# Mutating a minibinder against a DUF3768 domain-containing protein

The binder covered a patch of the target, a DUF3768 domain-containing protein from Alphaproteobacteria, where strands displayed methionine and aromatic side chains beside charged ones. Loops and a short stretch of helix bordered this surface.

Target sequence: MAATAYQTVEPGQADYALIGQQNDAFRKGLPEGGEGIIVQTTAIDDMGPSYVAACLAQIVAYDDFTEDNDPHGTREMGFMEIMGRKVWFKIDLYDENYKYGTSAPTDLSKTRRVLTILFPSDY

Starting sequence of the 65-residue minibinder: RPFDRFPLPNNPEGLRAWMILKPLQYGEPSPEVRELLDRGRAALRAGDYEEALRVAEEARRLARQ

In silico complex, binder last:
């Protein structure tokens, strides 16, 4: 009998693997990622539309998630290089009004994602 | 929650601590883990990144038990 290798969610612990799958889908524009918005800092926007498009393309393709840079597997932050400059993205999970952090992170009807594109110095 | 809209630390140890601590707030953390989340937040705000990372690793260890 082959053993089933399911990740179990401990009591009181979020389902990090599902959150990660939903964040992946969101970055890729897939419906499994639910509703949200993509924004960029003024500094990113000032680089012009071709630069922003390059960021977006790499965000879709990004898969460099490791234990060191994604310790829970939530896939909510990425570290890229775009035309010789370090660019980060992060995904924040809000309630349906974008006011507070979500209390139900895996419930797509109650969660709204904001993906922010930024230079490290922007924060 | 402790890390809602929290500024990204401009420091490698701080950033690592933030990446460890932030997702722990998504569940219903135990009182002990919740205390560590608060301490980690305070350390990050104070720029004490070595302490923040130490607290973050302890919080992750406890949350995995």
């Amino acid at each position: 009998m082959a053993a089933t290798a399911y990740q179990t969610v401990e009591p009181g612990q979020a389902d990090y693997a599902l959150i990660g799958q939903q964040n992946d889908a969101f970055r890729k524009g897939l419906p499994e990622g639910g509703e949200g918005i993509i924004v960029q800092t003024t500094a990113i926007d000032d680089m012009g539309p071709s630069y922003v498009a390059a960021c977006l393309a790499q965000i879709v393709a990004y898969d460099d998630f490791t234990e060191d840079n994604d310790p829970h597997g939530t896939r909510e932050m990425g570290f890229m290089e775009i035309m010789g400059r370090k660019v980060w993205f992060k995904i924040d999970l809000y309630d349906e009004n974008y006011k507070y952090g979500t209390s139900a992170p895996t419930d797509l009807s109650k969660t709204r994602r904001v993906l922010t594109i930024l230079f490290p110095s922007d924060y | 929650r402790p890390f809602d809209r929290f500024p990204l630390p401009n420091n490698p140890e701080g950033l690592r601590a933030w990446m460890i601590l932030k997702p722990l707030q998504y569940g219903e953390p135990s009182p002990e883990v919740r205390e560590l989340l608060d301490r980690g937040r305070a350390a990050l705000r104070a720029g004490d990144y070595e302490e923040a990372l130490r607290v973050a690793e302890e919080a992750r260890r406890l949350a995995r038990q």

All structures and outcomes here were computed predictions, with no affinity measurements behind them. Each trial mutated the working design, meaning the best binder up to that point. Mutated residues always belong to the binder, and the residues they touched belong to the target.

1. The first mutation was leucine 24 to alanine, in helix 1, where the leucine rested against target His72. Predicted affinity was far lower, and the starting design was retained. The variant could not be placed reliably on the target. Alanine's lone methyl group probably left the histidine ring uncovered.

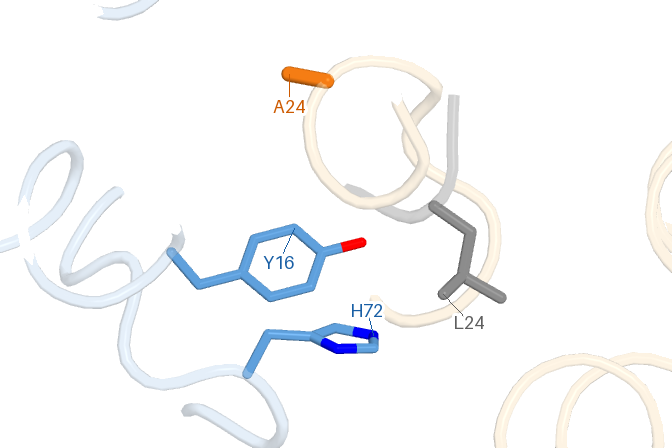
Leucine 24 (gray) to alanine (orange), overlaid on the earlier pose, with target Tyr16 and His72 in blue. Dashes in these pictures mark polar contacts in a single prediction; the discussion ignores those that don't recur across predictions.

2. Next came proline 23 to threonine. This helix 1 proline nestled against target Tyr16 and His72, and its backbone hydrogen-bonded to that tyrosine. The mutation was predicted to impair binding severely and was dropped. No dependable binding pose emerged. Proline's compact, rigid ring may have fitted these aromatic neighbors in a way that branched, polar threonine could not.

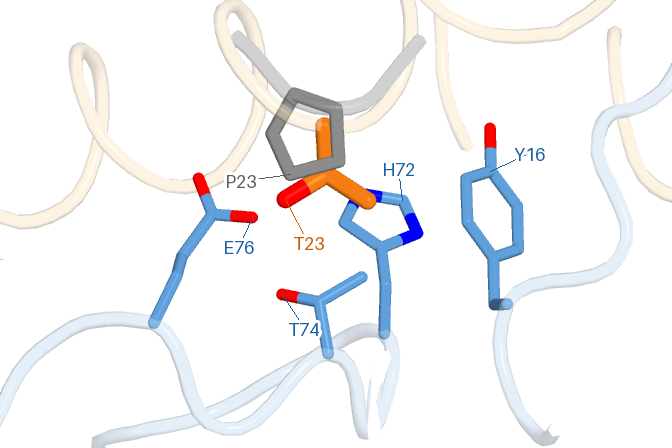
Proline 23 to threonine, overlaid on the earlier pose, with target Tyr16 and His72.

3. This trial combined leucine 8 to isoleucine, arginine 16 to tyrosine and leucine 24 to tyrosine. Leu8, in the opening loop, lay against target Met77, Trp88, Lys90 and Tyr123. In helix 1, Arg16 hydrogen-bonded to the backbone of target Asp68, and Leu24 met His72. Predicted affinity was lower, so the working design stood. The binder shifted: isoleucine lost Met77, the tyrosine at position 16 only grazed Asp68, and Tyr24 touched target Tyr16 and His72. The opening loop also lost hydrogen bonds, so the new contacts apparently failed to compensate.

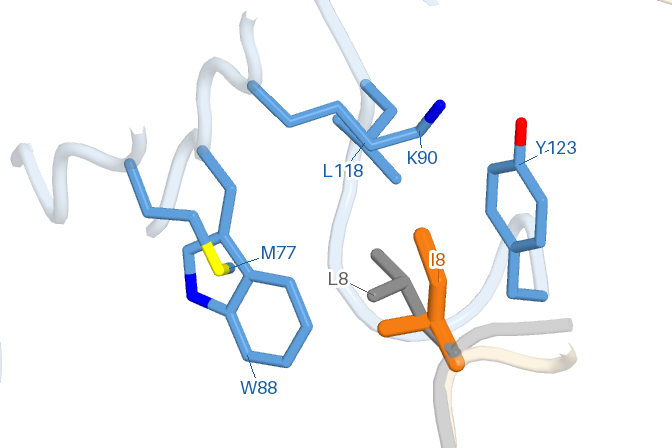
Leucine 8 to isoleucine, with target Met77, Trp88, Lys90 and Tyr123.

4. Arginine 1 to tyrosine altered the tip of the opening loop, which hydrogen-bonded to the backbone of target Thr102. It was predicted to diminish binding and was set aside. Tyrosine kept that bond and leaned on target Gly101 and Thr102. However, binder Asp4 lost its bond to Gly101 and sat near the negative target Asp92, while binder Arg5 lost contacts with Tyr94 and Lys99. Disturbing these neighbors probably cost more than the ring gained.

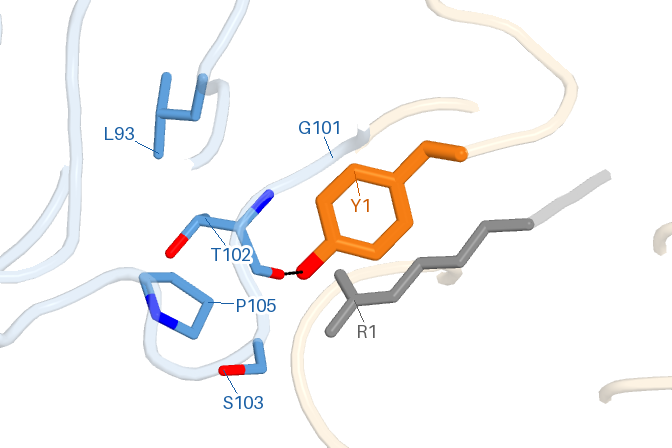
Arginine 1 to tyrosine, with target Gly101 and Thr102.

5. Arginine 1 to tyrosine was tried with glycine 27 to serine and arginine 60 to threonine. Arg1 bonded to target Thr102, and the loop residue Gly27 skimmed Gly12, Gln13 and Ala14. Arg60, in helix 3, formed a salt bridge with target Glu67 and touched His72. The set was predicted to impair binding and was not kept. Tyr1 lay against Thr102, and Ser27 met Gln13 and hydrogen-bonded to the Ala14 backbone, but Thr60 made no lasting contact. Threonine was probably too short, although Tyr1 had already been unfavorable alone.

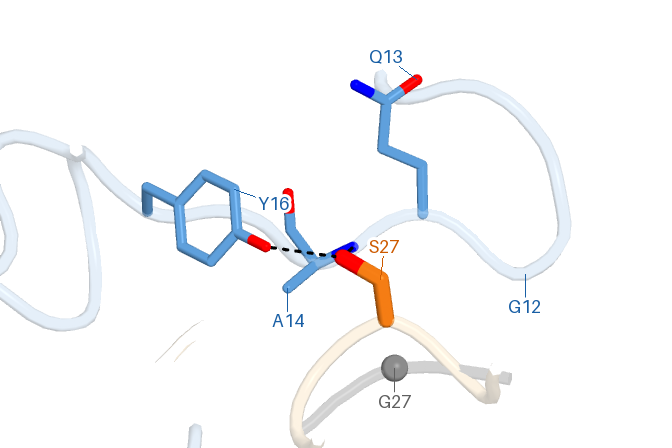
Glycine 27 to serine, with target Gly12, Gln13 and Ala14.

6. The mutations were arginine 1 to asparagine, arginine 16 to asparagine and proline 23 to tyrosine. The arginines bonded to the target backbone at Thr102 and Asp68, respectively, while the proline sat against target Tyr16 and His72. Predicted affinity was much lower, and none was adopted. The binder's placement became uncertain. Losing proline was a plausible cause, given trial 2, though the shorter asparagines may also have fallen out of bonding range.

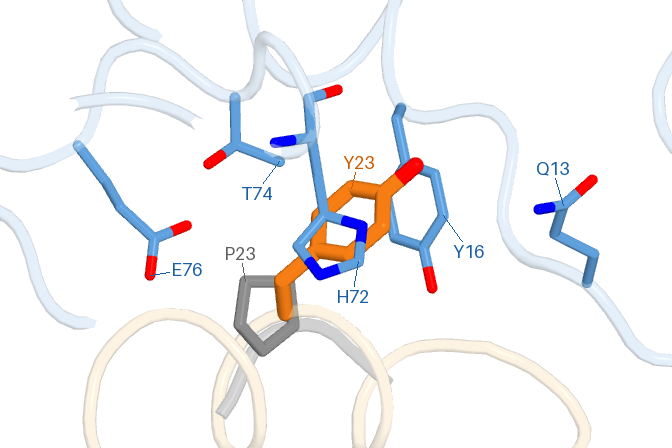
Proline 23 to tyrosine, overlaid on the earlier pose, with target Tyr16, His72 and Thr74.

7. This trial made three mutations: glutamate 28 to aspartate, alanine 43 to leucine and arginine 60 to histidine. The loop residue Glu28 shared a backbone-to-backbone hydrogen bond with target Gly12, Ala43 in helix 2 had no regular target partner, and Arg60 engaged Glu67 and His72. Together they were predicted to improve binding, and all three entered the working design. Asp28 kept the backbone bond, Leu43 stayed off the interface, and His60 touched His72 without the salt bridge. With binder Arg5 also losing contacts, the interface offered no clear explanation for the gain.

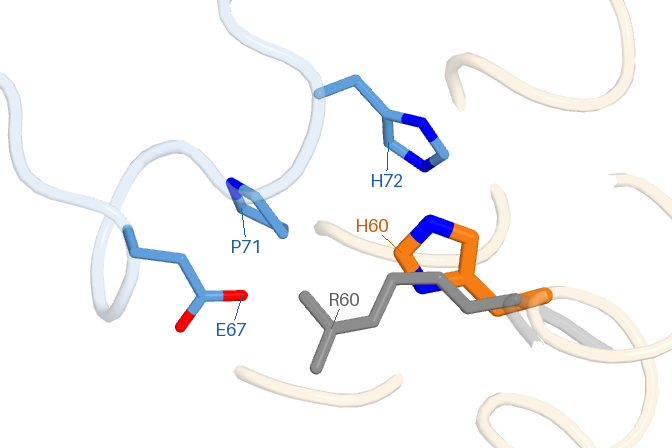
Arginine 60 to histidine, with target Glu67, Pro71 and His72.

8. Proline 23 to methionine replaced a ring that now touched target Tyr16, His72 and Thr74. This was predicted to diminish binding sharply, so proline stayed. No convincing complex was obtained. Because methionine is also nonpolar, the result suggested that shape and rigidity mattered here beyond hydrophobicity.

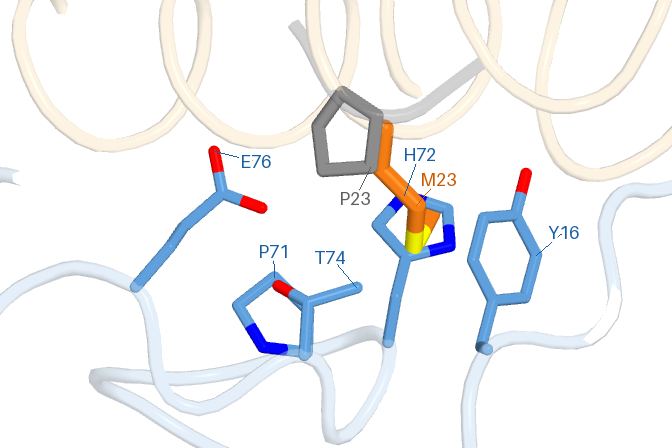
Proline 23 to methionine, overlaid on the earlier pose, with target Tyr16, His72 and Thr74.

9. Proline 9 to serine and asparagine 10 to arginine accompanied lysine 22 to alanine. In the opening loop, Pro9 brushed target Trp88 and Asn10 met Pro120. Lys22, in helix 1, formed salt bridges with target Glu76 and Asp92 and hydrogen-bonded to the Ile91 backbone. Predicted affinity was far lower, and the variant was discarded. It had no trustworthy pose. Removing the positive charge between those acidic residues was a likely contributor, though it was not tested alone.

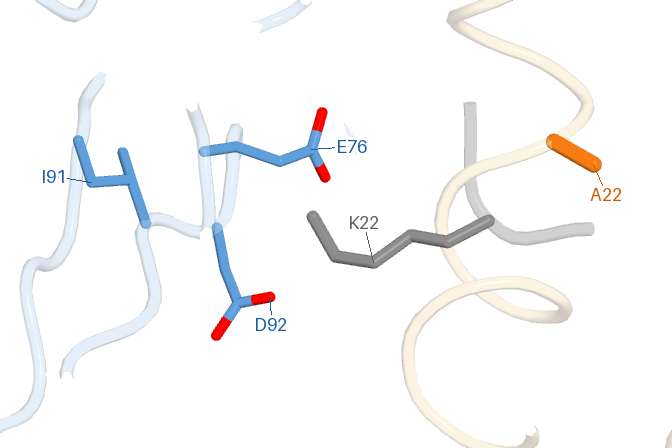
Lysine 22 to alanine, overlaid on the earlier pose, with target Glu76, Ile91 and Asp92.

10. Three loop positions changed: aspartate 4 to methionine, arginine 5 to methionine and aspartate 28 to phenylalanine. Asp4 lay against target Tyr94 and the like-charged Asp92, Arg5 grazed Lys99 and Tyr100, and Asp28 bonded to Gly12. The combination was predicted to impair binding greatly and was rejected. Met4 found no stable partner, Met5 only brushed Asp92 and Tyr94, and Phe28 lost the backbone bond. Any relief from charge repulsion was apparently outweighed by leaving nonpolar side chains with little to bury themselves against.

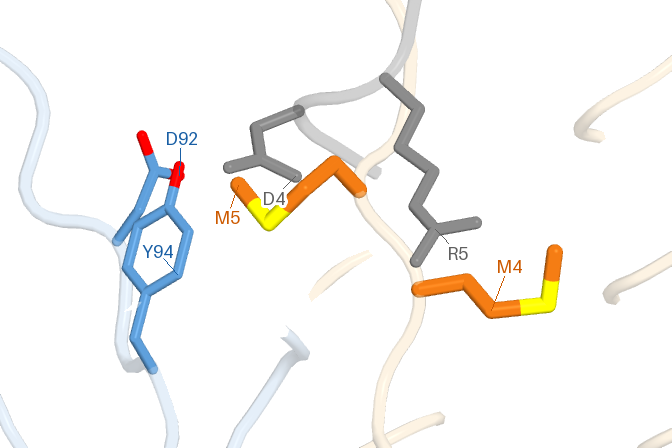
Aspartate 4 and arginine 5 to methionine, with the old binder overlaid on the new pose, beside target Asp92 and Tyr94.

11. Leucine 8 to phenylalanine was combined with leucine 15 to isoleucine and methionine 19 to arginine. Leu8 touched target Met77, Trp88 and Tyr123. From helix 1, Leu15 met Phe79 and Trp88, and Met19 lay among Asn69, Pro71, Met77 and Phe79. Predicted affinity was much lower, leaving the working design unchanged. Phe8 and Ile15 broadened their contacts, while Arg19 hydrogen-bonded to the backbones of Asn69 and Met77 but lost Pro71 and Phe79. Placing a charge in this largely nonpolar site may have cost more than those bonds repaid.

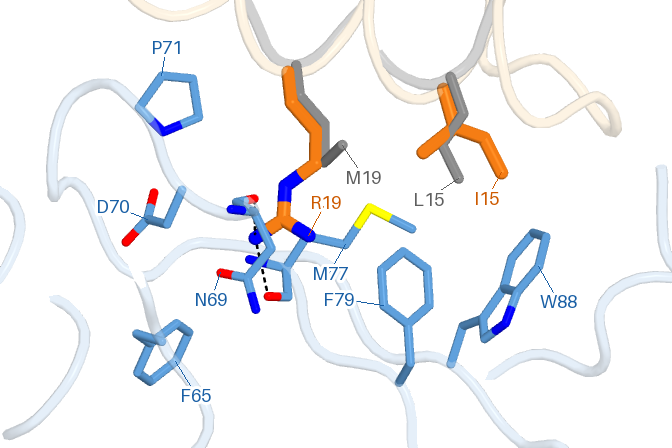
Methionine 19 to arginine and leucine 15 to isoleucine, with target Asn69, Pro71, Met77, Phe79 and Trp88.

12. The next set was proline 2 to leucine, leucine 15 to methionine and tyrosine 26 to arginine. Pro2 skimmed target Gly101, and Leu15 touched Phe79 and Trp88. Tyr26, in helix 1, lay against target Ile19, Glu76 and Pro105 and hydrogen-bonded to the glutamate. These mutations were predicted to diminish binding steeply and were abandoned. The pose was too uncertain to interpret, but arginine may have been a poor substitute for a ring offering both nonpolar surface and a hydroxyl.

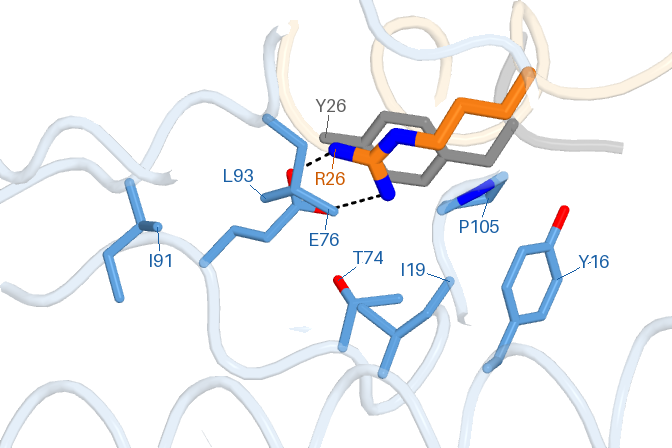
Tyrosine 26 to arginine, with target Ile19, Glu76 and Pro105.

13. Leucine 8 to isoleucine returned, alongside lysine 22 to aspartate and alanine 63 to glutamate. Leu8 contacted target Met77, Trp88 and Tyr123, Lys22 paired with Glu76 and Asp92, and Ala63 in helix 3 had no consistent contact. Predicted affinity was far lower, and nothing was carried forward. No reliable arrangement was found. Aspartate at position 22 would probably have repelled the acidic residues that lysine attracted.

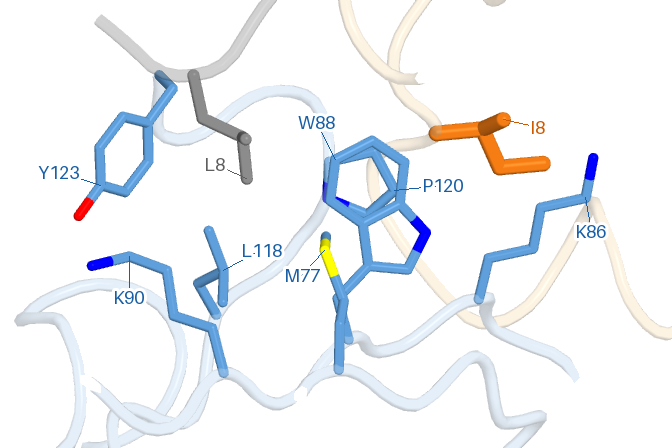
Leucine 8 to isoleucine, overlaid on the earlier pose, with target Met77, Trp88 and Tyr123.

14. This trial joined tyrosine 26 to lysine, aspartate 28 to arginine and histidine 60 to tyrosine. Tyr26 touched target Ile19, Glu76 and Pro105, Asp28 bonded to Gly12, and His60 met His72. The trio was predicted to impair binding severely and was dropped. The binder could not be positioned with confidence. As in trial 12, losing the ring at position 26 was a reasonable suspect, but neither trial isolated it.

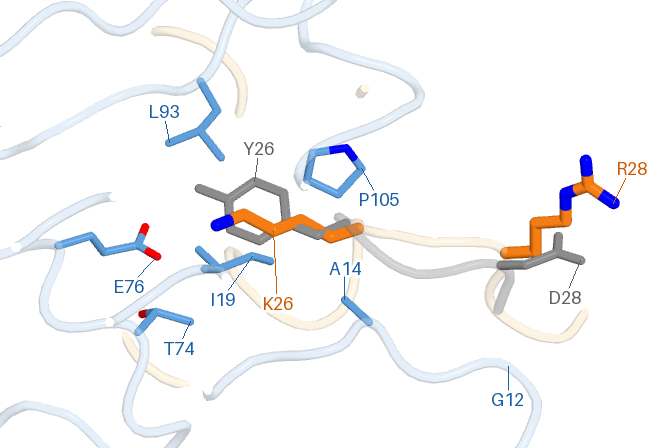
Tyrosine 26 to lysine and aspartate 28 to arginine, overlaid on the earlier pose, with target Gly12, Ile19 and Glu76.

15. Aspartate 4 to glutamate came with arginine 16 to lysine and lysine 22 to histidine. Asp4 adjoined target Asp92 and Tyr94, Arg16 bonded to the backbones of Glu67 and Asp68, and Lys22 bridged Glu76 and Asp92. Predicted affinity was much lower, so the working design remained. The variant lacked a credible pose. The first two mutations preserved charge, whereas histidine, shorter than lysine and mostly neutral, probably could not sustain the salt bridges.

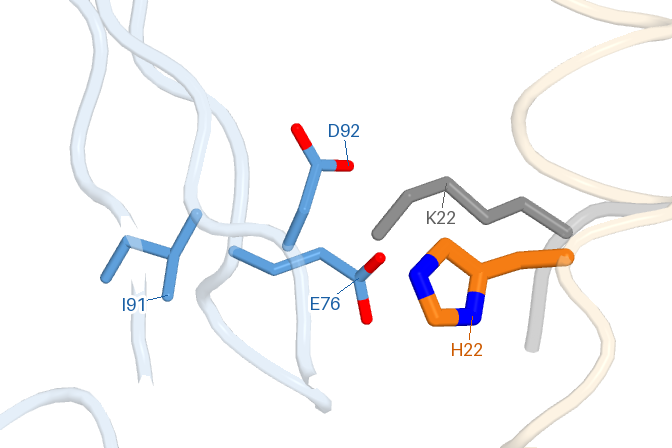
Lysine 22 to histidine, overlaid on the earlier pose, with target Glu76, Ile91 and Asp92.

16. Tryptophan 18 to tyrosine changed a helix 1 residue that leaned on target Met77. It was predicted to boost binding and joined the working design. Tyrosine kept the Met77 contact. Meanwhile, binder Arg5 regained target Tyr94 and its bond to the Tyr98 backbone, and binder Asp4 no longer crowded Asp92. The smaller ring may have let the opening loop settle more comfortably.

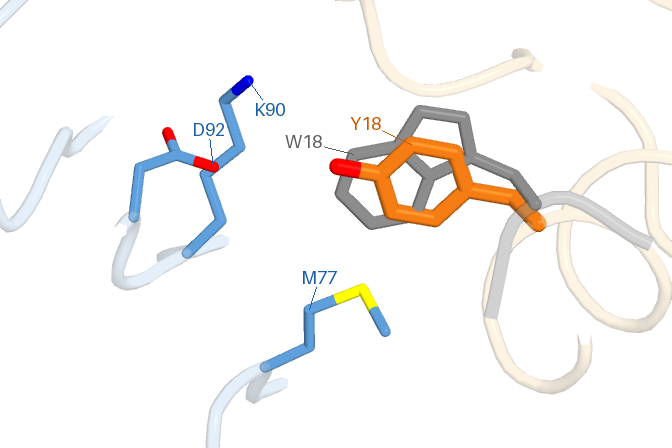
Tryptophan 18 to tyrosine, with target Met77, Lys90 and Asp92.

17. The mutations were arginine 5 to aspartate, glutamine 25 to glycine and leucine 37 to isoleucine. Arg5 touched target Tyr94 and bonded to the backbones of Tyr98 and Lys99. Gln25 in helix 1 and Leu37 in helix 2 had no persistent target contacts. Predicted affinity was higher, and all three were kept. Asp5 hydrogen-bonded to Tyr94, Gly25 and Ile37 remained off the interface, and binder Leu15 gained target Met77. The new bond may have helped, but other contacts were lost and no single mutation could be credited.

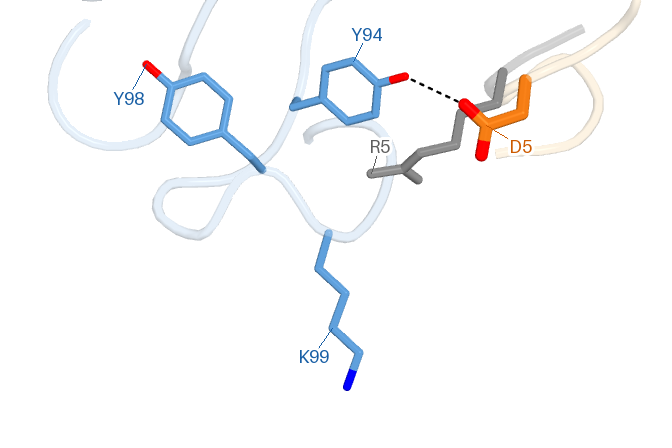
Arginine 5 to aspartate, with target Tyr94, Tyr98 and Lys99.

18. Leucine 8 to tryptophan was tested with asparagine 10 to phenylalanine and leucine 24 to serine. Leu8 sat among target Met77, Trp88, Lys90 and Leu118, Asn10 touched Pro120, and Leu24 covered His72. The set was predicted to diminish binding greatly and was not adopted. No well-defined pose resulted. Shrinking position 24 echoed trial 1, and the bulky aromatics may also have crowded the opening loop.

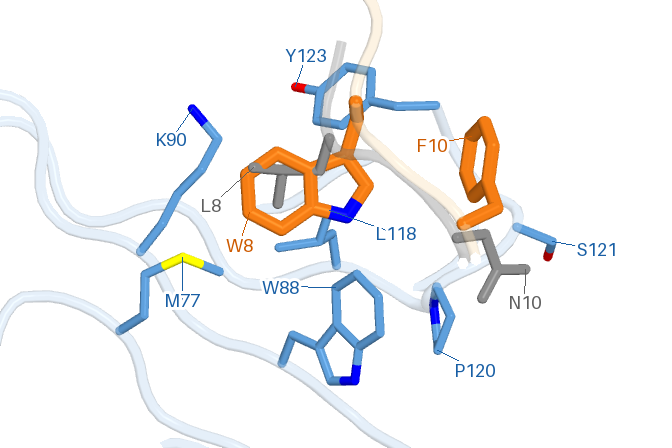
Leucine 8 to tryptophan and asparagine 10 to phenylalanine, overlaid on the earlier pose, with target Trp88, Leu118 and Pro120.

The best design overall came from trial 17 and also carried the mutations from trials 7 and 16. It differed from the start by Asp5, Tyr18, Gly25, Asp28, Ile37, Leu43 and His60. Its predicted affinity was far higher than the starting design's, and its interface was modelled with confidence.

Final sequence: RPFDDFPLPNNPEGLRAYMILKPLGYGDPSPEVRELIDRGRALLRAGDYEEALRVAEEAHRLARQ

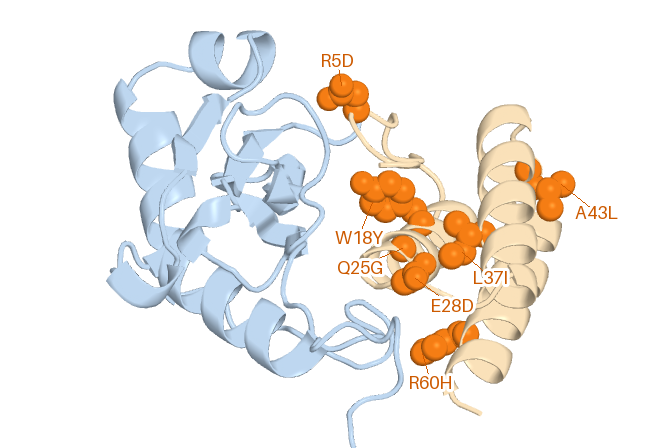
The whole final complex, with the target pale blue, the binder pale orange and side chains that differ from the start as orange spheres.

Against this target, the predictions favored an interface carried by helix 1 and the opening loop. Nonpolar binder residues Leu8, Leu15 and Met19 covered the patch around target Met77, Phe79 and Trp88, with tyrosine preferred to tryptophan at position 18. Binder Lys22 supplied a long, positive side chain to target Glu76 and Asp92, and Tyr26 offered a ring to Ile19 and a hydrogen bond to Glu76. Single mutations gave direct support for keeping binder Pro23 beside target Tyr16 and His72, and a substantial nonpolar side chain, leucine, at position 24. Binder Asp5, Asp28 and His60 suited the edges, though each was favored only as part of a group.

The predictions argued against replacing binder Pro23, shrinking Leu24 or putting tyrosine at position 1. With less certainty, because these mutations came in combinations, they also discouraged removing the positive charge at 22, introducing charge at 19 or 26, enlarging Leu8, and swapping polar loop residues for bulky nonpolar ones.